Our target was the 50S ribosomal protein L7ae from an unclassified member of the Eubacteriales, possibly just one domain of it.

Target sequence: MLENKIYSMLSLCQRAGKLCSGSFTCEKAIKNGKCKVLIIAEDVTGNTKPDFENMCKYYKVPMYTFSSKEKLGKYIGKSERAVVGIMDNNFATKIEGMLKQV

The starting antibody Fv: VH: EVQLVQSGAEVKKPGESLRISCKGSGYTSTNQIIEWVRQMPGKGLEWMGDISPQRGASNYSPSFQGHVTISADKSISTAYLQWSSLKASDTAMYYCARGNKKTDISGAYWGQGTLVTVSS VL: DIVMTQTPLSLPVTPGEPASISCKSSQSLYFGLFNSDVLTWYLQKPGQSPQLLIYWASKRFSGVPDRFSGSGSGTDFTLKISRVEAEDVGVYYCQNRYKIPHTFGQGTKLEIK

In silico complex, binder last:
Amino acid sequence: MLENKIYSMLSLCQRAGKLCSGSFTCEKAIKNGKCKVLIIAEDVTGNTKPDFENMCKYYKVPMYTFSSKEKLGKYIGKSERAVVGIMDNNFATKIEGMLKQV
Amino acid sequence: EVQLVQSGAEVKKPGESLRISCKGSGYTSTNQIIEWVRQMPGKGLEWMGDISPQRGASNYSPSFQGHVTISADKSISTAYLQWSSLKASDTAMYYCARGNKKTDISGAYWGQGTLVTVSS
Amino acid sequence: DIVMTQTPLSLPVTPGEPASISCKSSQSLYFGLFNSDVLTWYLQKPGQSPQLLIYWASKRFSGVPDRFSGSGSGTDFTLKISRVEAEDVGVYYCQNRYKIPHTFGQGTKLEIK
């Protein structure tokens, strides 16, 4: 139930042009201050998680582990996505509020 | 030409406050990270922390967290290192450094250093 | 914190001969997103500020002579000088830039014997 609301908000955020996705795009958004909240899939492997943990800690971006690569991609109309970033304060506030309850 | 010019040498007593500065010139952007590095007499380099002037966010080495404050004023391209209460062990050379303006190459440019002497 | 360990700490060298400095990190510096290690080398000549030599473990900074080269990955890194010149004297530092705090090695003092 709550997860479905998060997916709906991610879909809406993407359609509004306020979501970034993919590791390179999110890395740039973290470094330049456009990324307000980062979401990383639960099923990432290798260096993805430590890389983004280190970046988010350094640049002071809240990071949440949620969902899977497949579902993150699906609900934003793309292939598998290890990470997505929220680039709008209003979307970030709402989505972060729901993520804290999951 | 990118230059980092630091404030002059300081002689202080324990318990006094101090703020030293690092002013950048020769570039039009202040979005590069500015870092502070300590070198105690006859010792190696120690990373103290850094700041993003654009974001206003700073990071600290645990060794310096709570003892120093790193800040910046991007309107004058200046970063600061500040102590509210100096200790004799703060006697050292302090360097600022920043990255290359076209790429994120940290440590590309260094200030000349500021010698801080703290003695009773 | 990532501990950076340099060896040797003192390196006397005859001019014209090669030099090699080891730097080992207590944790991997590998940044998977860019398939590169975030390890930086500096030289501090006597009485001077540090200067950048090598970044991303192996990339020479602009203006650095090609006798300087960096190699290694993960936790083991090496700085090599193919033919030491008198101007190369000073203290060499490696630095972790992958994870805060961005710790330095202890330094390797290169001097002419």

The site was mostly helical. Glu27 and Lys31 lay on one stretch, Asp51, Asn54, Tyr58 and Tyr59 on another, and Gly33 and Lys60 in neighbouring loops. At the outset, the light chain covered the region around Glu27, Asp51 and Asn54, the heavy chain reached Lys31, Tyr59 and Lys60, and both met Tyr58.

I'll mark antibody residues H: or L:, numbered sequentially along each chain; residues without a prefix are the target's. All structures and binding outcomes here were computed, and none was measured.

## Mutant 1: CDR-H2

H:R55Y/H:S58K was expected to be a much weaker binder than the start. H:Arg55 had rested on Tyr59 and hydrogen-bonded to its backbone, while H:Ser58 only grazed Lys60. Tyrosine lacks arginine's flexible reach, and a new lysine might repel Lys60, but the mutant had no reliable pose in which to check either idea.

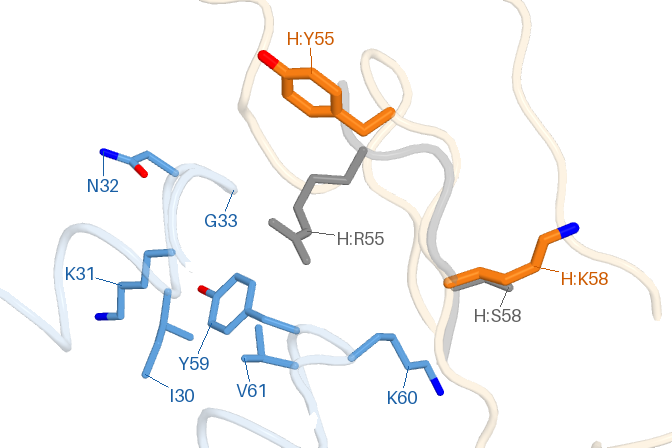
H:R55Y/H:S58K is laid onto the earlier pose near Tyr59 and Lys60, with old side chains gray, new ones orange and target residues blue. In every panel, a dashed line is a polar contact in that particular model; some don't hold up in repeat predictions, and the text doesn't count them.

## Mutant 2: CDR-H2 and CDR-H3

With H:A57K/H:K102P, we expected a stronger binder than the start. H:Lys57 lay against Lys60, which alanine had hardly reached, presumably using the hydrocarbon part of its side chain. H:Pro102 made a backbone hydrogen bond to Tyr59, where lysine had made no lasting contact. Meanwhile, H:Asp50 left Tyr58 for a salt bridge with Lys60, and H:Asn31 engaged Lys31 and Gly33. Both replacements were carried forward.

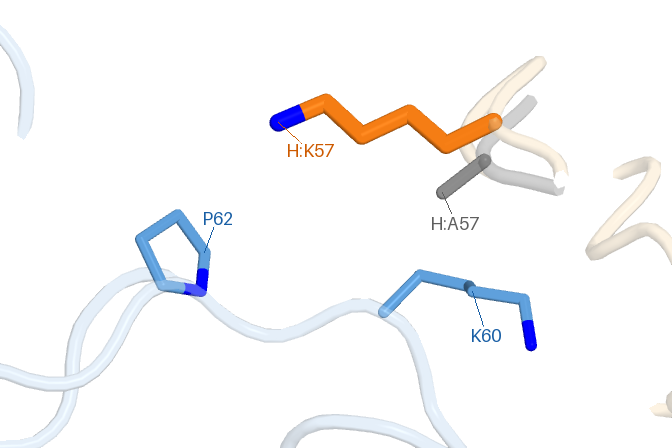
H:A57K is shown beside Lys60 and Pro62, with the old binder laid onto the new pose.

## Mutant 3: CDR-L1 and CDR-L3

L:F31H/L:R97T gave a weaker expected binder than the best design so far. L:His31 kept phenylalanine's packing on Asp51 and Met55 and added a hydrogen bond to the Asp51 backbone. L:Thr97 lost arginine's faint touch on Tyr58. Perhaps Met55 preferred a less polar neighbour, though either replacement could have been responsible.

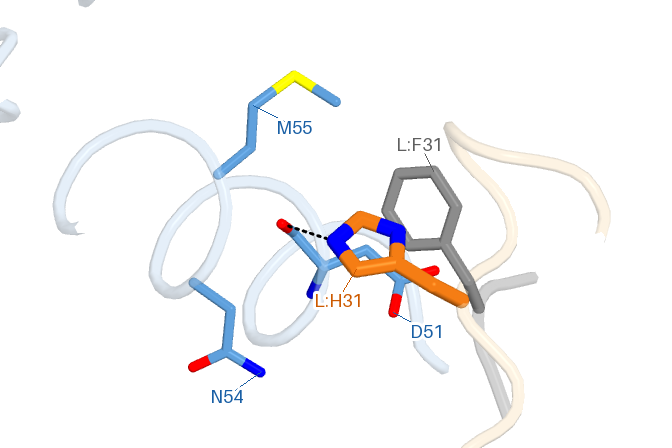
L:F31H is shown with Asp51, Asn54 and Met55.

## Mutant 4: Tyrosines in CDR-H2

H:D50Y/H:R55Y was expected to be a far weaker binder than the best design so far. No dependable pose emerged. Tyrosine could not reproduce the salt bridge from H:Asp50 to Lys60, and it also replaced the arginine that bonded to the backbone of Cys35 and Tyr59.

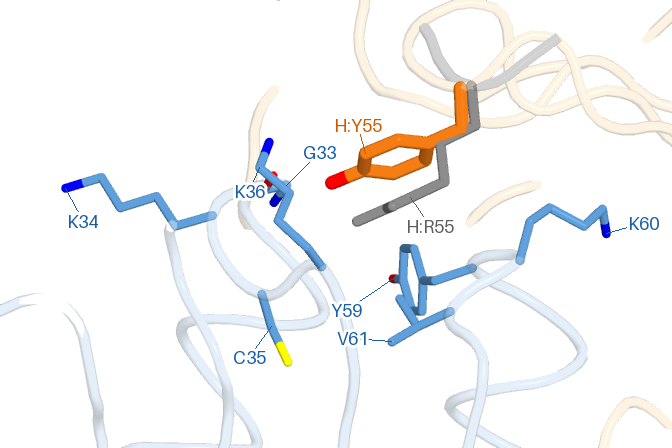
H:R55Y is laid onto the earlier pose near Cys35, Tyr59 and Lys60.

## Mutant 5: Leucines in CDR-H2

For H:P53L/H:Q54L, the expectation was a stronger binder than the best design so far. H:Leu54 settled against Gly33, which glutamine had only brushed; glycine leaves its backbone exposed for such packing. H:Leu53, like the proline, made no persistent contact, but may have altered the loop, since H:Arg55 switched a backbone hydrogen bond from Tyr59 to Lys60. Both leucines stayed.

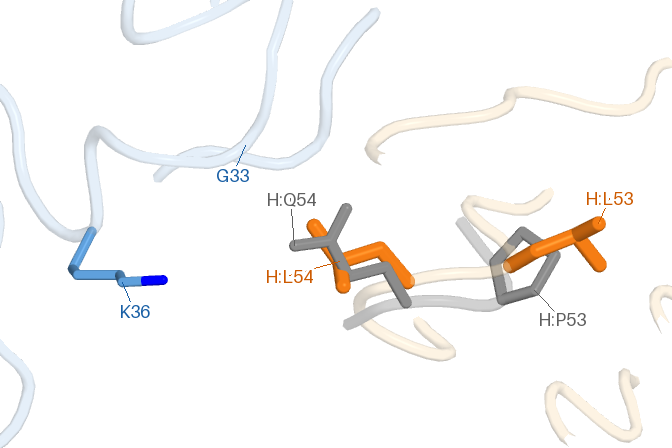
H:P53L/H:Q54L is shown near Gly33 and Lys36.

## Mutant 6: CDR-H1 and CDR-H3

H:N31D/H:I105L was expected to be a weaker binder than the best design so far. H:Asn31 had hydrogen-bonded to the Ile30 backbone and rested on Asn32 and Gly33. Aspartate lost all of this, plausibly because it cannot donate a hydrogen bond to a carbonyl. H:Leu54 also left Gly33. H:Leu105 packed on Tyr58 as isoleucine had, although that did not prove it harmless.

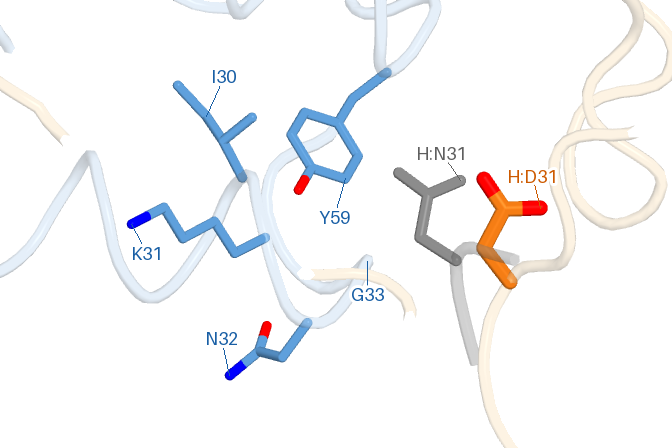
H:N31D is shown with Ile30, Asn32 and Gly33.

## Mutant 7: CDR-L1

From L:Y30F/L:L33I we expected a weaker binder than the best design so far. Without the tyrosine's hydroxyl, L:Phe30 scarcely reached Asn47. L:Ile33 kept leucine's contact with Glu27 and its backbone bond to Asp51, but traded Ser23 and Phe24 for packing on Asp51, Phe52 and Met55. Similar side chains thus sat rather differently.

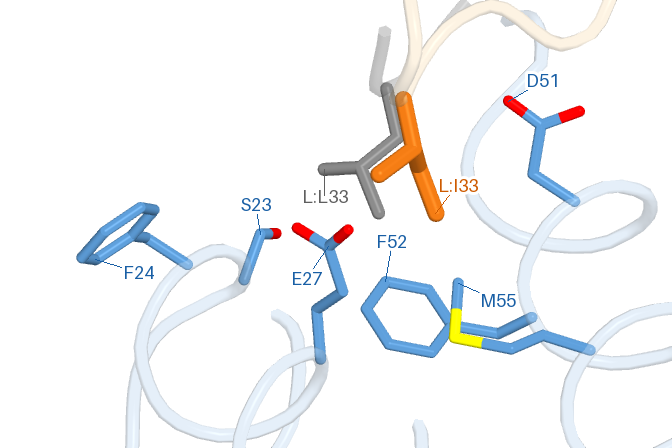
L:L33I is shown among Phe24, Glu27, Asp51, Phe52 and Met55.

## Mutant 8: CDR-H2 and CDR-L1

H:S52H/L:L33F was expected to be a weaker binder than the best design so far. H:His52 lay against Lys60, as serine had. L:Phe33 moved toward Phe52 and Met55, and its backbone bonded to Lys31 instead of Asp51. H:Asn31 and H:Leu54 both lost Gly33, suggesting that the added bulk nudged the antibody out of place.

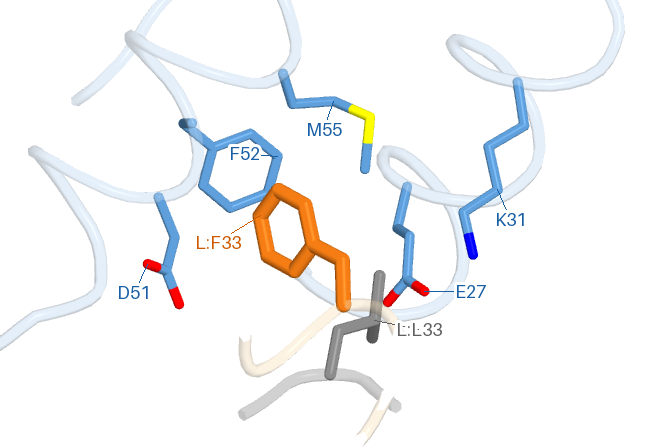
L:L33F is shown with Lys31, Asp51, Phe52 and Met55, the old binder laid onto the new pose.

## Mutant 9: Heavy 50 and light 31

H:D50E/L:F31M yielded a much weaker expected binder than the best design so far. The complex could not be placed with confidence. Glutamate kept the charge that paired with Lys60 but lengthened its reach, and methionine replaced the flat ring on Asp51 and Met55. Shape may have mattered at either position.

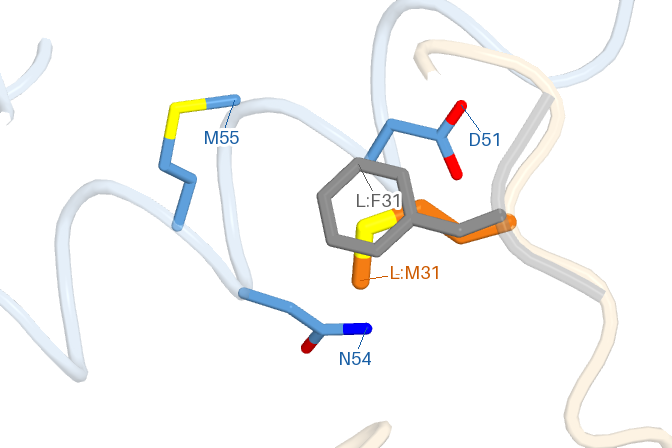
L:F31M is laid onto the earlier pose near Asp51, Asn54 and Met55.

## Mutant 10: Heavy 55 and light 32

H:R55Y/L:G32S was expected to be a far weaker binder than the best design so far. Its pose was uncertain. H:Arg55 had bonded to the Lys60 backbone, and L:Gly32 had used its own backbone to bond to Asp51. Tyrosine at H:55 had now accompanied three large predicted losses, making it suspect, although it was never tried alone.

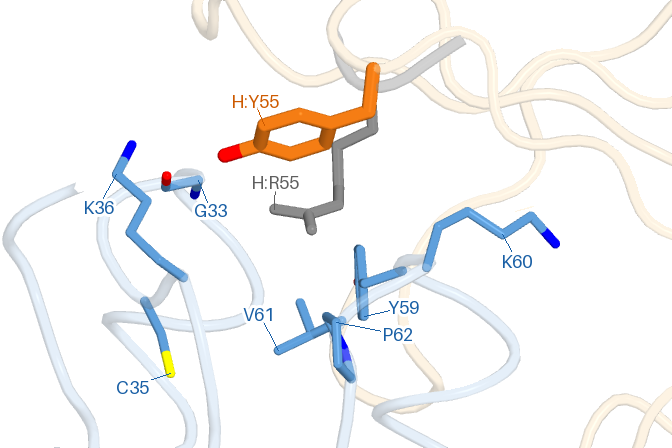
H:R55Y is laid onto the earlier pose near Tyr59, Lys60 and Val61.

## Mutant 11: Arginines in CDR-L1

L:L33R/L:F34R was expected to be about as strong a binder as the best design so far. L:Arg33 turned leucine's packing on Glu27 into a salt bridge and kept the backbone bond to Asp51. L:Arg34, however, gave up phenylalanine's contact with Glu27 and put positive charge near Lys31. The effects may have cancelled, and neither replacement was kept.

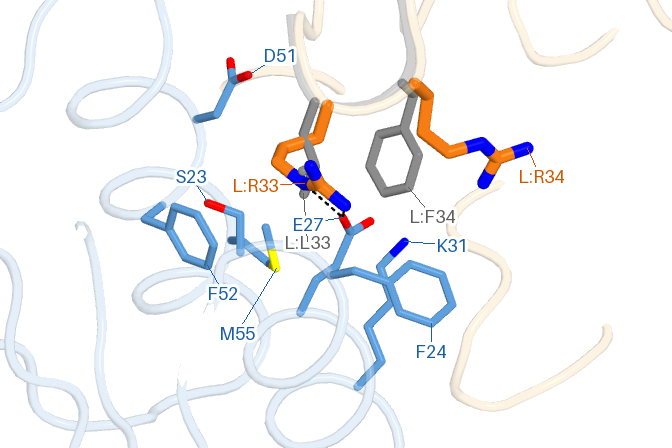
L:L33R/L:F34R is shown with Glu27, Lys31 and Asp51.

## Mutant 12: Heavy 55 and 105

With H:R55Q/H:I105L, a weaker binder was expected than the best design so far. H:Gln55 preserved arginine's contacts with Lys60 and added a bond to the Tyr59 backbone, while H:Leu105 still met Tyr58. The contacts did not explain the drop. H:I105L had also appeared in mutant 6, so arginine's removal could not simply be blamed.

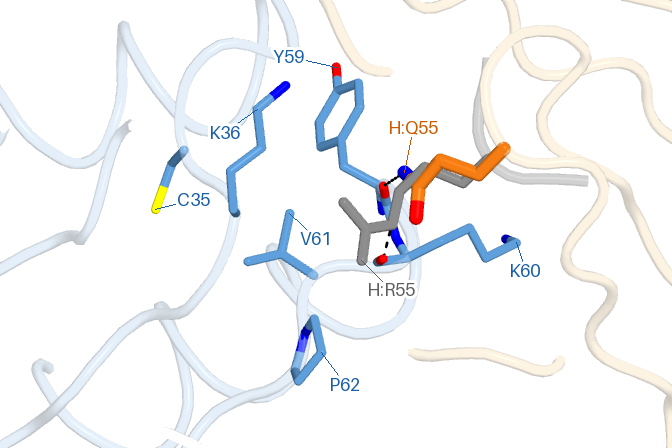
H:R55Q is shown with Tyr59 and Lys60.

## Mutant 13: Light 34 and 38

L:F34E/L:V38L was expected to be a stronger binder than the best design so far. L:Glu34 still lay against Glu27, as phenylalanine had, and now formed a salt bridge with Lys31. That attraction may have outweighed the neighbouring negative charge. Neither valine nor leucine at L:38 held any target contact, though an indirect effect remained possible. H:Arg55 also regained the Tyr59 backbone. Both replacements were carried forward.

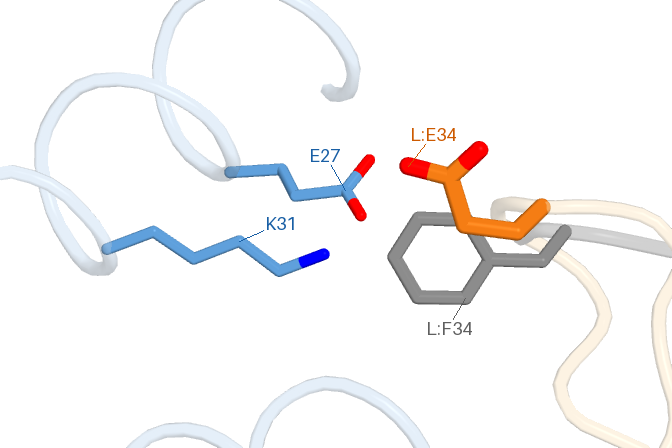
L:F34E is shown with Glu27 and Lys31.

## Mutant 14: Heavy 54 and light 32

H:L54I/L:G32H left the expected binding strength roughly level with the best design so far. H:Ile54 lost leucine's contact with Gly33. L:His32 kept glycine's backbone bond to Asp51, and its ring rested on Asn47 and hydrogen-bonded to it. So L:32 could accommodate a side chain, but neither replacement was retained.

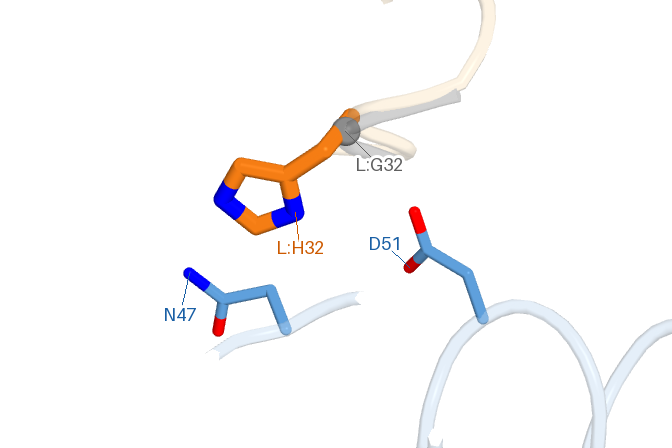
L:G32H is shown with Asn47 and Asp51.

## Mutant 15: CDR-H1 and CDR-L1

For H:I33V/L:G32T, we expected a much weaker binder than the best design so far. The shorter H:Val33 lost isoleucine's packing on Tyr58 and Tyr59, and L:Thr32 lost the backbone bond to Asp51. The pose shifted, taking L:Leu33 off Glu27 and L:Ile100 off Tyr58. Since histidine had fitted at L:32, any trouble from threonine probably came from its branching near the backbone rather than its size.

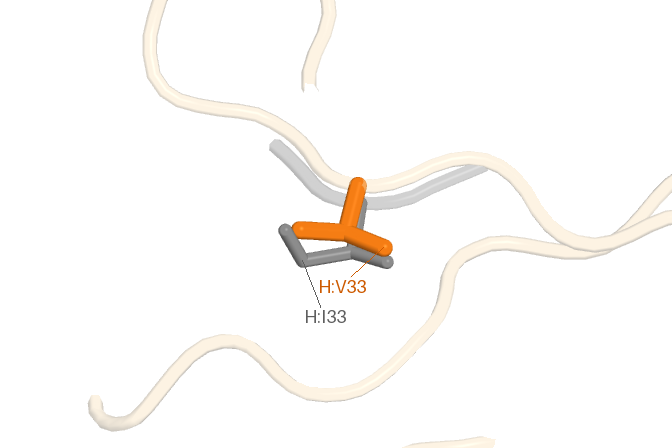
H:I33V is shown with the old binder laid onto the new pose and no target residue near enough to draw.

## Mutant 16: Heavy 57 and light 34

H:K57A/L:E34Y was expected to be a far weaker binder than the best design so far. The restored H:Ala57 hardly reached Lys60, and L:Tyr34 offered hydrogen bonds to Glu27 and Lys31 in place of the salt bridge. H:Asp50 returned to Tyr58, and H:Asn31 lost Ile30, Asn32 and Gly33. This partial reversal of mutant 2's rearrangement suggested that H:Lys57 helped position the heavy chain.

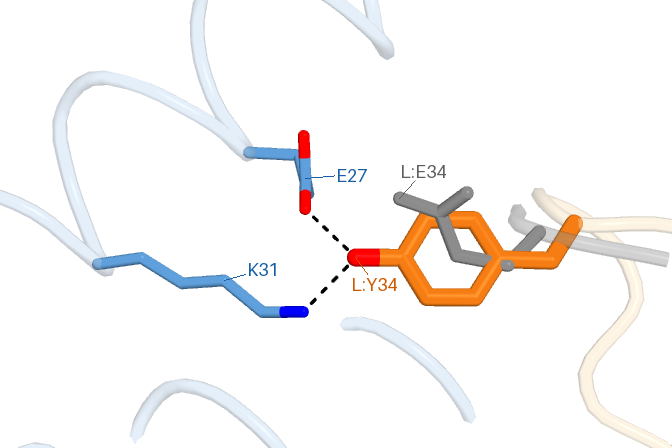
L:E34Y is shown with Glu27 and Lys31.

## Mutant 17: Heavy 54 and 59

H:L54M/H:N59D was expected to be neither a stronger nor a weaker binder than the best design so far. H:Met54 covered Gly33 as leucine had. H:Asp59 formed salt bridges with Lys57 and Lys60, where asparagine had packed on both and hydrogen-bonded to Lys60. Perhaps the cost of taking a charge out of water offset the attraction. Neither replacement was adopted.

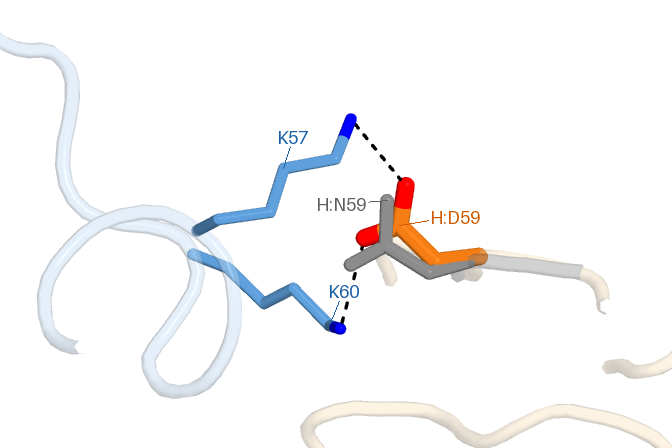
H:N59D is shown with Lys57 and Lys60.

## What the target asked for

The best design overall was mutant 13, carrying H:P53L/H:Q54L/H:A57K/H:K102P/L:F34E/L:V38L. It had a confidently modelled interface and was expected to be a much stronger binder than the start.

Its sequence: VH: EVQLVQSGAEVKKPGESLRISCKGSGYTSTNQIIEWVRQMPGKGLEWMGDISLLRGKSNYSPSFQGHVTISADKSISTAYLQWSSLKASDTAMYYCARGNKPTDISGAYWGQGTLVTVSS VL: DIVMTQTPLSLPVTPGEPASISCKSSQSLYFGLENSDLLTWYLQKPGQSPQLLIYWASKRFSGVPDRFSGSGSGTDFTLKISRVEAEDVGVYYCQNRYKIPHTFGQGTKLEIK

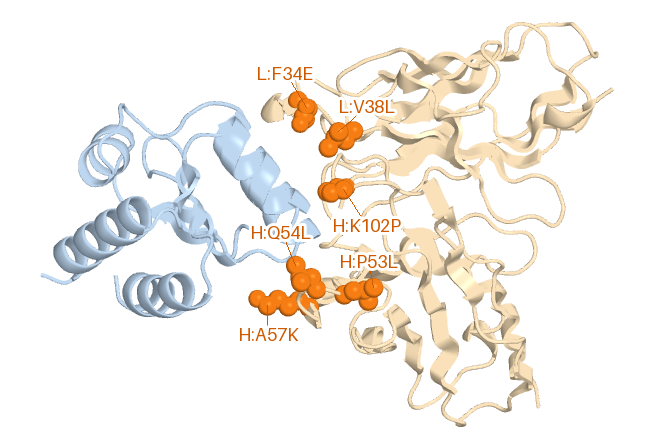
The final complex is shown with the target pale blue, the binder pale orange and side chains that differ from the start as orange spheres.

Replacements always came in pairs, so the lessons for single positions are inferences. Around Lys60, the predictions favored a short acid at H:50, lysine at H:57 and arginine at H:55 reaching the target backbone. Nearby, they favored proline at H:102, a hydrogen-bond donor at H:31, and leucine or methionine at H:54 over Gly33. Tyr58 was held by hydrophobic H:Ile33 and L:Ile100, together with L:His102 and polar partners H:Glu35 and L:Arg97.

On the other side, the predictions favored an acid at L:34 facing Lys31, phenylalanine at L:31 against Met55, and leucine at L:33. The backbones of L:32 and L:33 bonded to Asp51, as did L:Tyr98, which also held Asn54.

The predictions argued most against tyrosine at H:55, larger residues at H:50, and replacements that released Tyr58 or Asp51. Added hydrogen bonds and salt bridges were no guarantee of stronger predicted binding, and even conservative replacements often accompanied a loss.